# Substitutions in a minibinder against anaerobic ribonucleoside-triphosphate reductase-activating protein

Target sequence: MNSLWERKLKLHTKEKREIKPEEVIQIASIVEESIVDGPGLRFVVFTQGCPHKCPGCHNPQTHNKYGGREISLEEILERFDKHEGLDGITISGGEPFEQSENLSKLAKEIHKRNKNVIVYTGYTLEKLNEMEKLDLGIRKLLNQTDLLIDGPFLISRRSIELSFTGSTNQKLIPLTKTGERLLSLI

Starting binder sequence: QKLTPAEKAEKLEILFMLFERAAERVFRRFLERAEENGGRFTEEAIERYLRRMRAVFRNYMRELEEILSQ

Backbone model:
């Protein structure tokens, strides 16, 4: 017997088996509305886990891969969707590219909402381009990034320090036309 | 570590400038919506503008309190 609901259930369960286990990331914290973590009003995810040992790091608590908590992408998006005035998401914290596959899925969902994506990283773009040869998730996250802020000395600096410290080693790299607009607003 | 008074003053000045930029962007979007609507401000656009401005002010106050507590 092949009722419509049985066909829908069978198709649904097949899709779940082809989809990997629940999409989650490790975070240190979330700030749902920020004016200090990029242009406009931002939803900010501070990821947990950072291989870098930057002197003067503002988020040393993120260096321990096991020091944060797990959160689903679904929960992040639900919290994001509660705020009407957000211009986009900022992904920072430890090292976002240590969780690039799931963060790329999050960023894609933000783009579906017509919001922009800013990513901070301690790697240089050149290093990320090398690393993607062994980790396709890195390319996926780069493809979903409008403005990349790279550089080992400023991986968790907030807009407060960026806007007025002047000469820094951090590079602000627009990867899309939206990224170019974001850069012009800094 | 506690901030020196000079460090607090610098962070407060930067925070205020960031607040000004955020508020200006919200206002400019409000004006752009009116231009798209023949120069008229709808009730929906006004309410959206006010809601976004309240969010910007709320965030500013939270950041201000954080700096002053250090």
């Amino acid at each position: 017997m092949n009722s419509l609901w049985e066909r829908k259930l069978k198709l649904h369960t097949k899709e779940k088996r082809e989809i990997k286990p629940e999409e989650v990331i490790q975070i240190a914290s979330i700030v749902e509305e920020s004016i200090v973590d990029g242009p406009g009003l931002r939803f900010v995810v501070f990821t947990q886990g950072c291989p870098h040992k930057c002197p003067g790091c503002h988020n040393p608590q993120t260096h321990n891969k096991y020091g944060g908590r797990e959160i689903s992408l679904e929960e992040i998006l639900e919290r994001f969707d509660k705020h009407e005035g957000l211009d986009g998401i900022t992904i920072s914290g430890g090292e976002p590219f240590e969780q690039s596959e799931n963060l790329s899925k999050l960023a894609k969902e933000i783009h579906k909402r017509n919001k922009n994506v800013i990513v901070y990283t301690g790697y240089t773009l050149e290093k990320l381009n090398e690393m993607e040869k062994l980790d396709l998730g890195i390319r996926k996250l780069l493809n979903q990034t409008d403005l990349l802020i790279d550089g080992p000395f400023l991986i968790s600096r907030r807009s407060i320090e960026l806007s007025f410290t002047g000469s820094t080693n951090q590079k602000l790299i627009p990867l899309t036309k939206t990224g170019e607009r974001l850069l012009s607003l800094i | 570590q506690k901030l020196t008074p000079a460090e607090k003053a610098e962070k407060l000045e930067i925070l205020f400038m960031l607040f000004e930029r955020a508020a200006e962007r919200v206002f400019r979007r409000f004006l752009e919506r009116a231009e798209e609507n023949g120069g008229r401000f709808t009730e929906e656009a006004i309410e959206r503008y006010l809601r976004r401005m309240r969010a910007v002010f709320r965030n500013y106050m939270r950041e201000l309190e954080e700096i002053l507590s250090q």

The target was the anaerobic ribonucleoside-triphosphate reductase-activating protein from Bacillota, and the site lay mostly on its loops. One stretch ran from strand residue V31 through loop residues E33, S34, I35, V36 and G40 to strand residue L41. Another loop supplied E84, G85 and D87. Helical residues R158, L162 and L185 and loop residues K115 and I186 completed a surface that mixed nonpolar and charged side chains.

The binder was a 70-residue design with two helices, and its starting sequence could not be placed on the target with confidence. All structures and binding outcomes here were computed, not measured. Each mutant carried one substitution and was compared with the template, meaning the best design up to that point.

## Mutant 1: L18Q

L18Q, in helix 1 of the binder, gave a predicted loss. It exchanged a nonpolar side chain for a polar amide of similar size. Neither version had a reliable position on the target, so no particular contact could account for the result. The starting design remained the template.

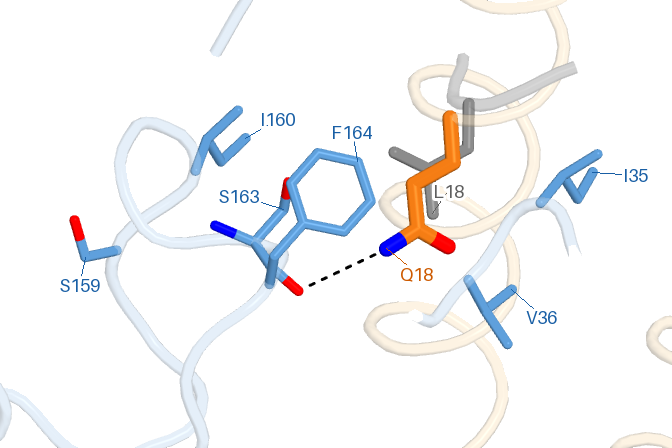
L18Q is shown with the old side chain in gray, the new one in orange and target residues, including I35, V36 and I160, in blue. Throughout, dashed lines are the polar contacts of just the one model drawn; the text goes by what most predictions agree on, which may be fewer bonds.

## Mutant 2: N59Y

A predicted loss also followed N59Y in helix 2. Tyrosine put a large aromatic ring in place of a small amide, but the binding arrangement stayed uncertain and offered no structural explanation. The substitution was dropped.

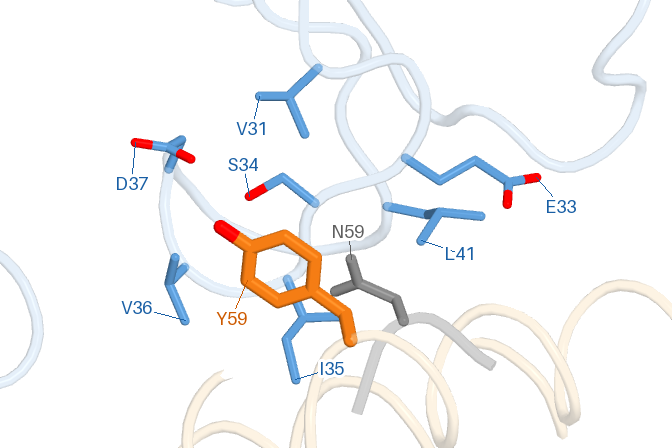
N59Y is shown with target V31, E33 through D37, and L41.

## Mutant 3: E63F

E63F, one turn further along helix 2, came out as a predicted loss. It removed a negative charge and added a hydrophobic ring. With no trustworthy placement before or after, those two effects could not be separated, and the template kept E63.

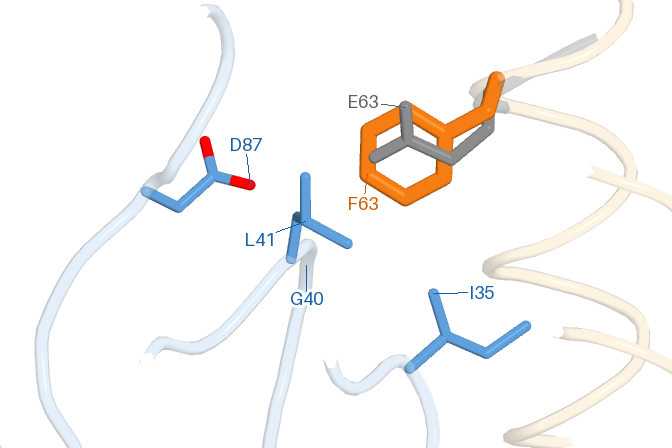
E63F is shown with the old binder laid onto the new pose, alongside target I35, G40, L41 and D87.

## Mutant 4: I14S

The helix 1 substitution I14S produced a predicted loss. Serine is smaller and more polar than isoleucine and has much less nonpolar surface to bury. The complex was still too uncertain to show whether that mattered at the interface, and I14 was retained.

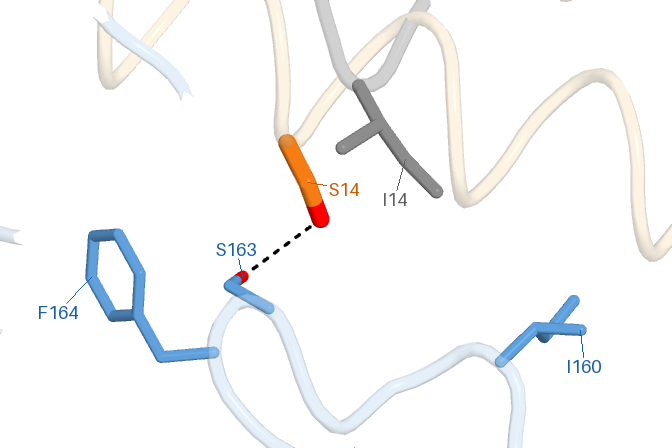
I14S is shown with target I160, S163 and F164.

## Mutant 5: N59S

N59S in helix 2 brought a large predicted gain. The binder, which had no dependable placement with asparagine here, now took up a defined one. Its S59 hydrogen-bonded to the backbone of target E33 and I35 and rested against target S34 and I35.

A short side chain ending in a hydroxyl can reach the backbone of a loop while letting its own helix lie close. Asparagine and tyrosine can also form hydrogen bonds, yet both did worse, and tyrosine, the largest, did worst. That order suggested that the position had little room and needed a polar group on a short reach. The N59S mutant became the template.

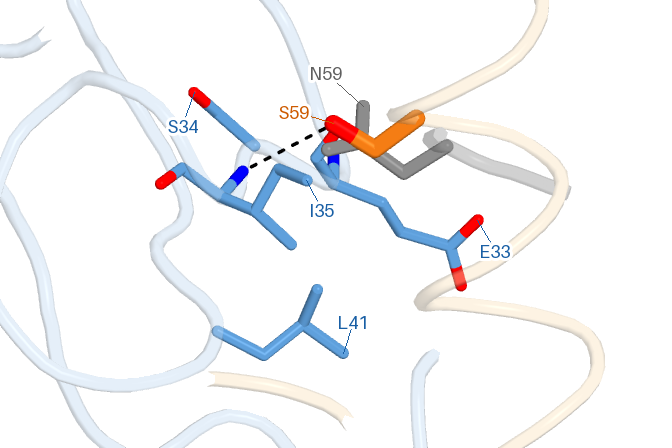
N59S is shown with target E33, S34, I35 and L41.

## Mutant 6: R25F

R25F in helix 1 added a predicted gain. Binder R25 had lain against target G40 and formed a salt bridge with target D87. F25 kept the contact with G40 and also packed against target D87 and L185. Elsewhere, binder R29 lost its own salt bridge to D87, and binder F19 met target I35. Binder R48 gained a hydrogen bond to the backbone of target E84, while coming close to the like charge of target K115.

The design therefore improved despite giving up two salt bridges. A flat ring plausibly suited the exposed backbone of a glycine and the neighbouring leucine better than arginine did, and D87 still had a charged partner in binder R52. The shifts elsewhere may also have contributed. The template now carried N59S and R25F.

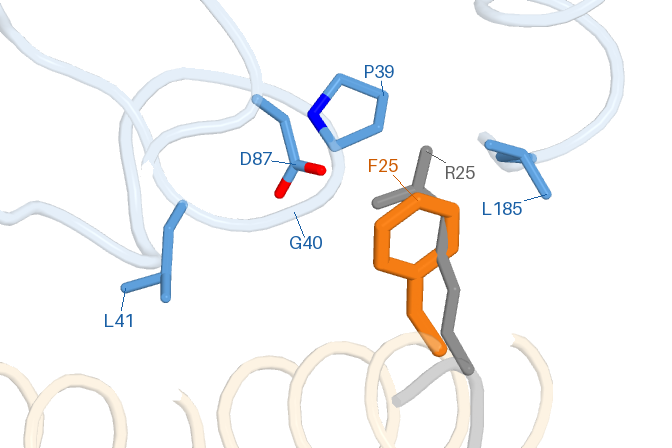
R25F is shown with target P39, G40, L41, D87 and L185.

## Mutant 7: R52N

R52N in helix 2 caused a large predicted loss. Binder R52 had packed against target L41 and G85, hydrogen-bonded to the G85 backbone and formed a salt bridge with target D87. The shorter, neutral N52 only grazed target E84 and G85. Binder F19 also lost its contact with target I35, and binder R48 no longer bonded to target E84 or sat near target K115.

Binder R29 regained its salt bridge to D87, but that did not rescue the design. The likely lesson was that pairing the charge of D87 was only part of the job: arginine at 52 combined that pairing with packing and a backbone hydrogen bond. The template kept R52.

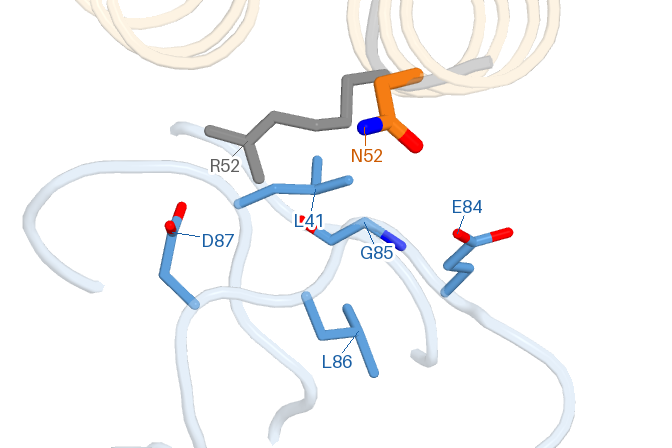
R52N is shown with target L41 and E84 through D87.

## Mutant 8: I14V

I14V in helix 1 left predicted binding about the same. Binder I14 had leaned on target R158 and L162, whereas valine, one carbon smaller, made only a glancing contact with target E161. That packing thus seemed to contribute little. Serine had been worse at this position, which might reflect a preference for a nonpolar residue, although it was tested on a different template. I14 stayed.

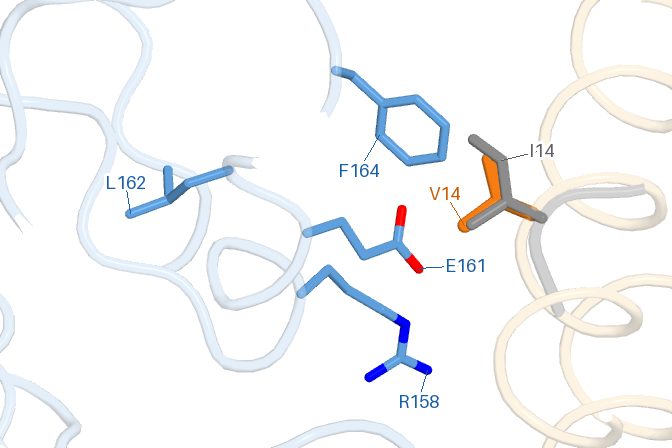
I14V is shown with target R158, E161, L162 and F164.

## Mutant 9: E32R

Reversing a charge in helix 1 with E32R made no real difference to the prediction. Neither glutamate nor arginine made a consistent contact with the target, so the position was probably too far from the site for its charge to matter. The template was unchanged.

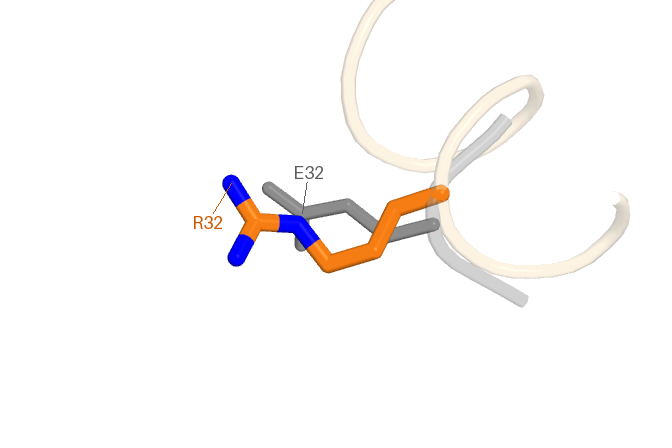
E32R is shown with no target residue close enough to be drawn.

## Mutant 10: E66K

E66K, a charge reversal late in helix 2, was predicted to be neutral. Neither side chain engaged the target in a lasting way. Binder L18 picked up a contact with target F164, but with no evident benefit, and the substitution was not carried forward.

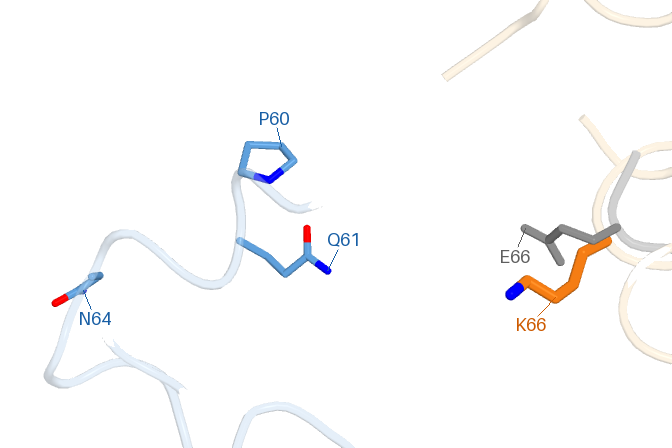
E66K is shown with target P60, Q61 and N64.

## Mutant 11: E10D

With E10D, early in helix 1, predicted binding held level. Binder E10 had no regular partner on the target, and D10 merely brushed target F164. The substitution preserved the charge and shortened a peripheral side chain, which apparently left the interface much as it was. E10 was retained.

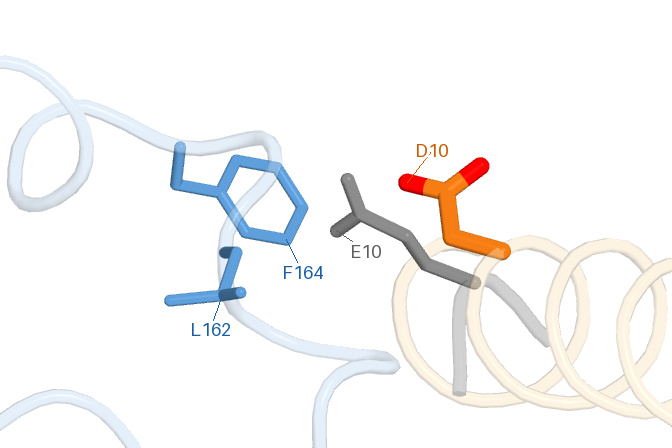
E10D is shown with target L162 and F164.

## Mutant 12: R33D

R33D in helix 1 yielded neither a predicted gain nor a predicted loss. Position 33 had no persistent contact with the target in either form. Binder R48, however, lost both its hydrogen bond to the backbone of target E84 and its proximity to target K115. Either these interactions were minor, or losing a favorable and an unfavorable one together roughly cancelled out. The template kept R33.

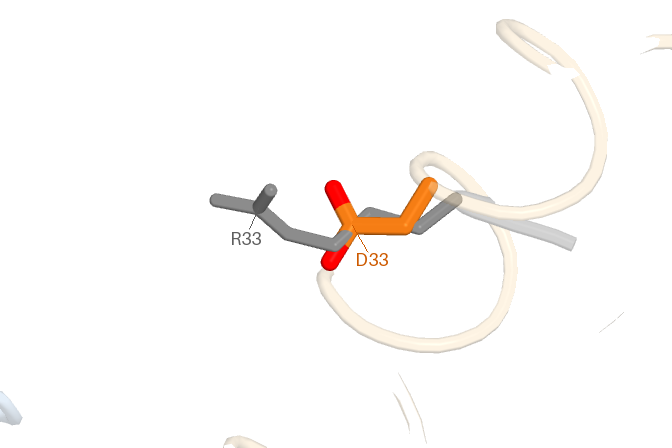
R33D is shown without target residues, none being near enough to draw.

## Mutant 13: R48H

The prediction was essentially unchanged by R48H in helix 2. Arginine had bonded to the backbone of target E84 while holding its positive charge near target K115. Histidine, shorter and mostly uncharged, only skimmed target E84 and G85. Together with R33D, this suggested that the contacts of binder R48 had little net value. The substitution was not adopted.

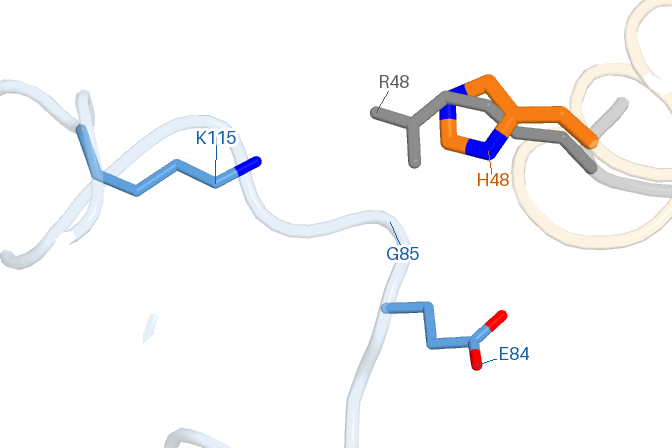
R48H is shown with target E84, G85 and K115.

## Mutant 14: E63Q

E63Q in helix 2 led to a predicted loss. Both glutamate and glutamine packed against target V36, and binder L18 gained a contact with target F164, so the contacts did not explain the result. Glutamine keeps nearly the same shape but lacks the negative charge, as did the phenylalanine tried earlier. A longer-range attraction, perhaps to target R158, would fit both losses, although no salt bridge was seen. E63 remained in the template.

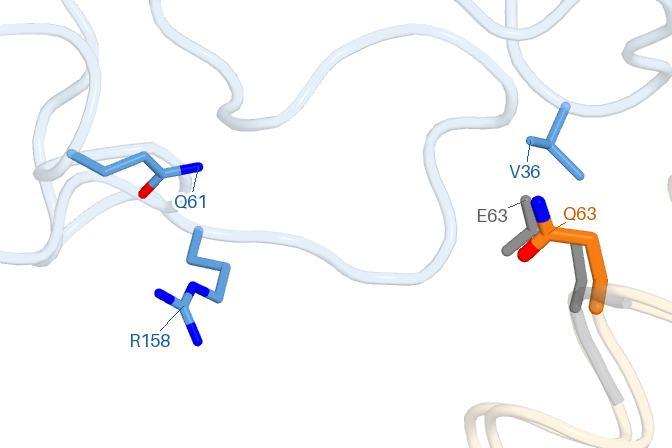
E63Q is shown with target V36, Q61 and R158.

## Mutant 15: L18F

Enlarging a helix 1 side chain with L18F left the prediction about where it was. Binder L18 had contacted target V36, and F18 kept that contact while reaching target S159 and I160. Binder E7 and K11 now met target F164, and binder I14 met target S163, but binder F19 lost its packing against target I35.

The wider footprint brought no advantage, possibly because the new contacts were weak or were offset by the one lost. Given the earlier predicted loss with glutamine, the position seemed to prefer a nonpolar residue while allowing some variation in size. L18 was kept.

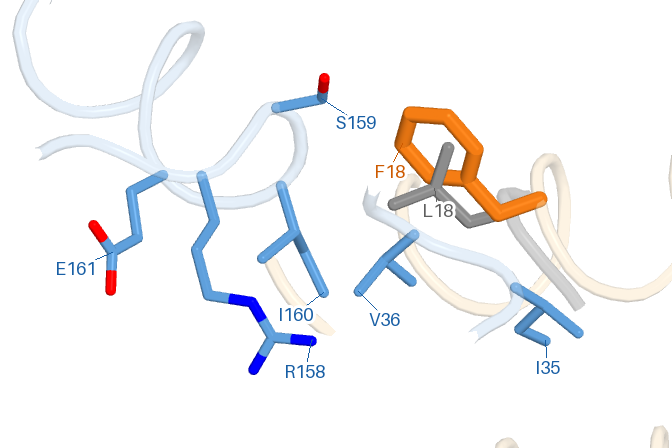
L18F is shown with target I35, V36 and R158 through E161.

## Mutant 16: E10M

E10M in helix 1 had no appreciable predicted effect. Methionine offered a flexible nonpolar side chain, but like glutamate it formed no stable contact with the target. As aspartate had also been neutral, neither charge nor length appeared to matter much here. The template stood.

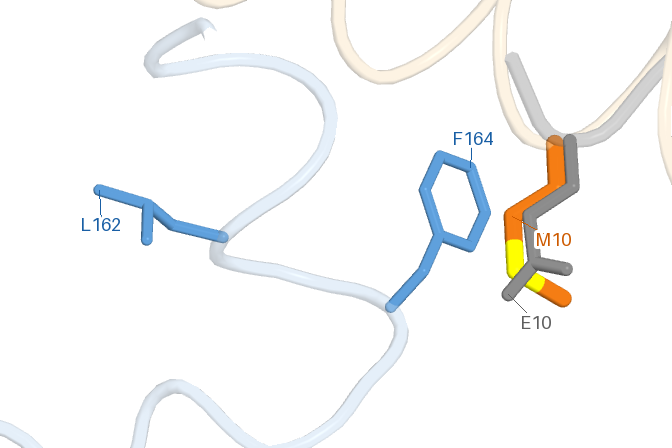
E10M is shown with target L162 and F164.

## The design with R25F and N59S

The best design was mutant 6, which carried R25F and N59S. It showed a large predicted gain over the starting binder and had a confidently modelled interface.

Final binder sequence: QKLTPAEKAEKLEILFMLFERAAEFVFRRFLERAEENGGRFTEEAIERYLRRMRAVFRSYMRELEEILSQ

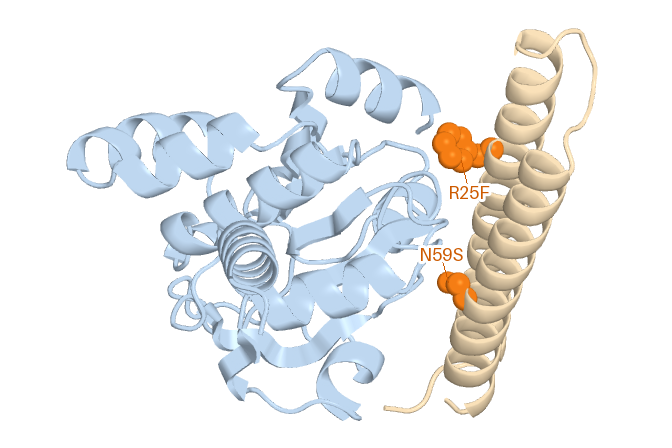
The whole final complex is shown with the target in pale blue, the binder in pale orange and the side chains from R25F and N59S as orange spheres.

## What the predictions favored against this target

The predictions favored a binder that held helix 2 against the target's loops through two positions. Position 59 was best served by a small hydrogen-bonding residue, serine, at the backbone of target E33 and I35. Position 52 called for a long, positive side chain, arginine, to span target L41, G85 and D87. Around them, binder R51 and R58 formed salt bridges with target E84 and E33 respectively, binder R62 bonded to the E33 backbone, and binder A55 and V56 packed against target L41. These supporting positions were never varied, so their individual worth remained unknown.

On helix 1, the predictions favored nonpolar packing. Phenylalanine at 25 did better than arginine beside target G40, D87 and L185. Binder F19 and A22, also untested, covered target I35, while position 18 accepted leucine or phenylalanine against target V36, and position 14 accepted isoleucine or valine.

The changes to avoid, by these predictions, were a bulkier residue at 59, a short neutral one at 52 and removal of the negative charge at 63. Polar residues at 14 and 18 also did worse, though they were tried only on the uncertainly placed starting design. The substitutions at binder positions 10, 32, 33, 48 and 66 offered no predicted benefit, nor did extra contact with target S159 through F164. Predicted binding appeared to depend most on a close fit to target E33 through L41 and E84 through D87.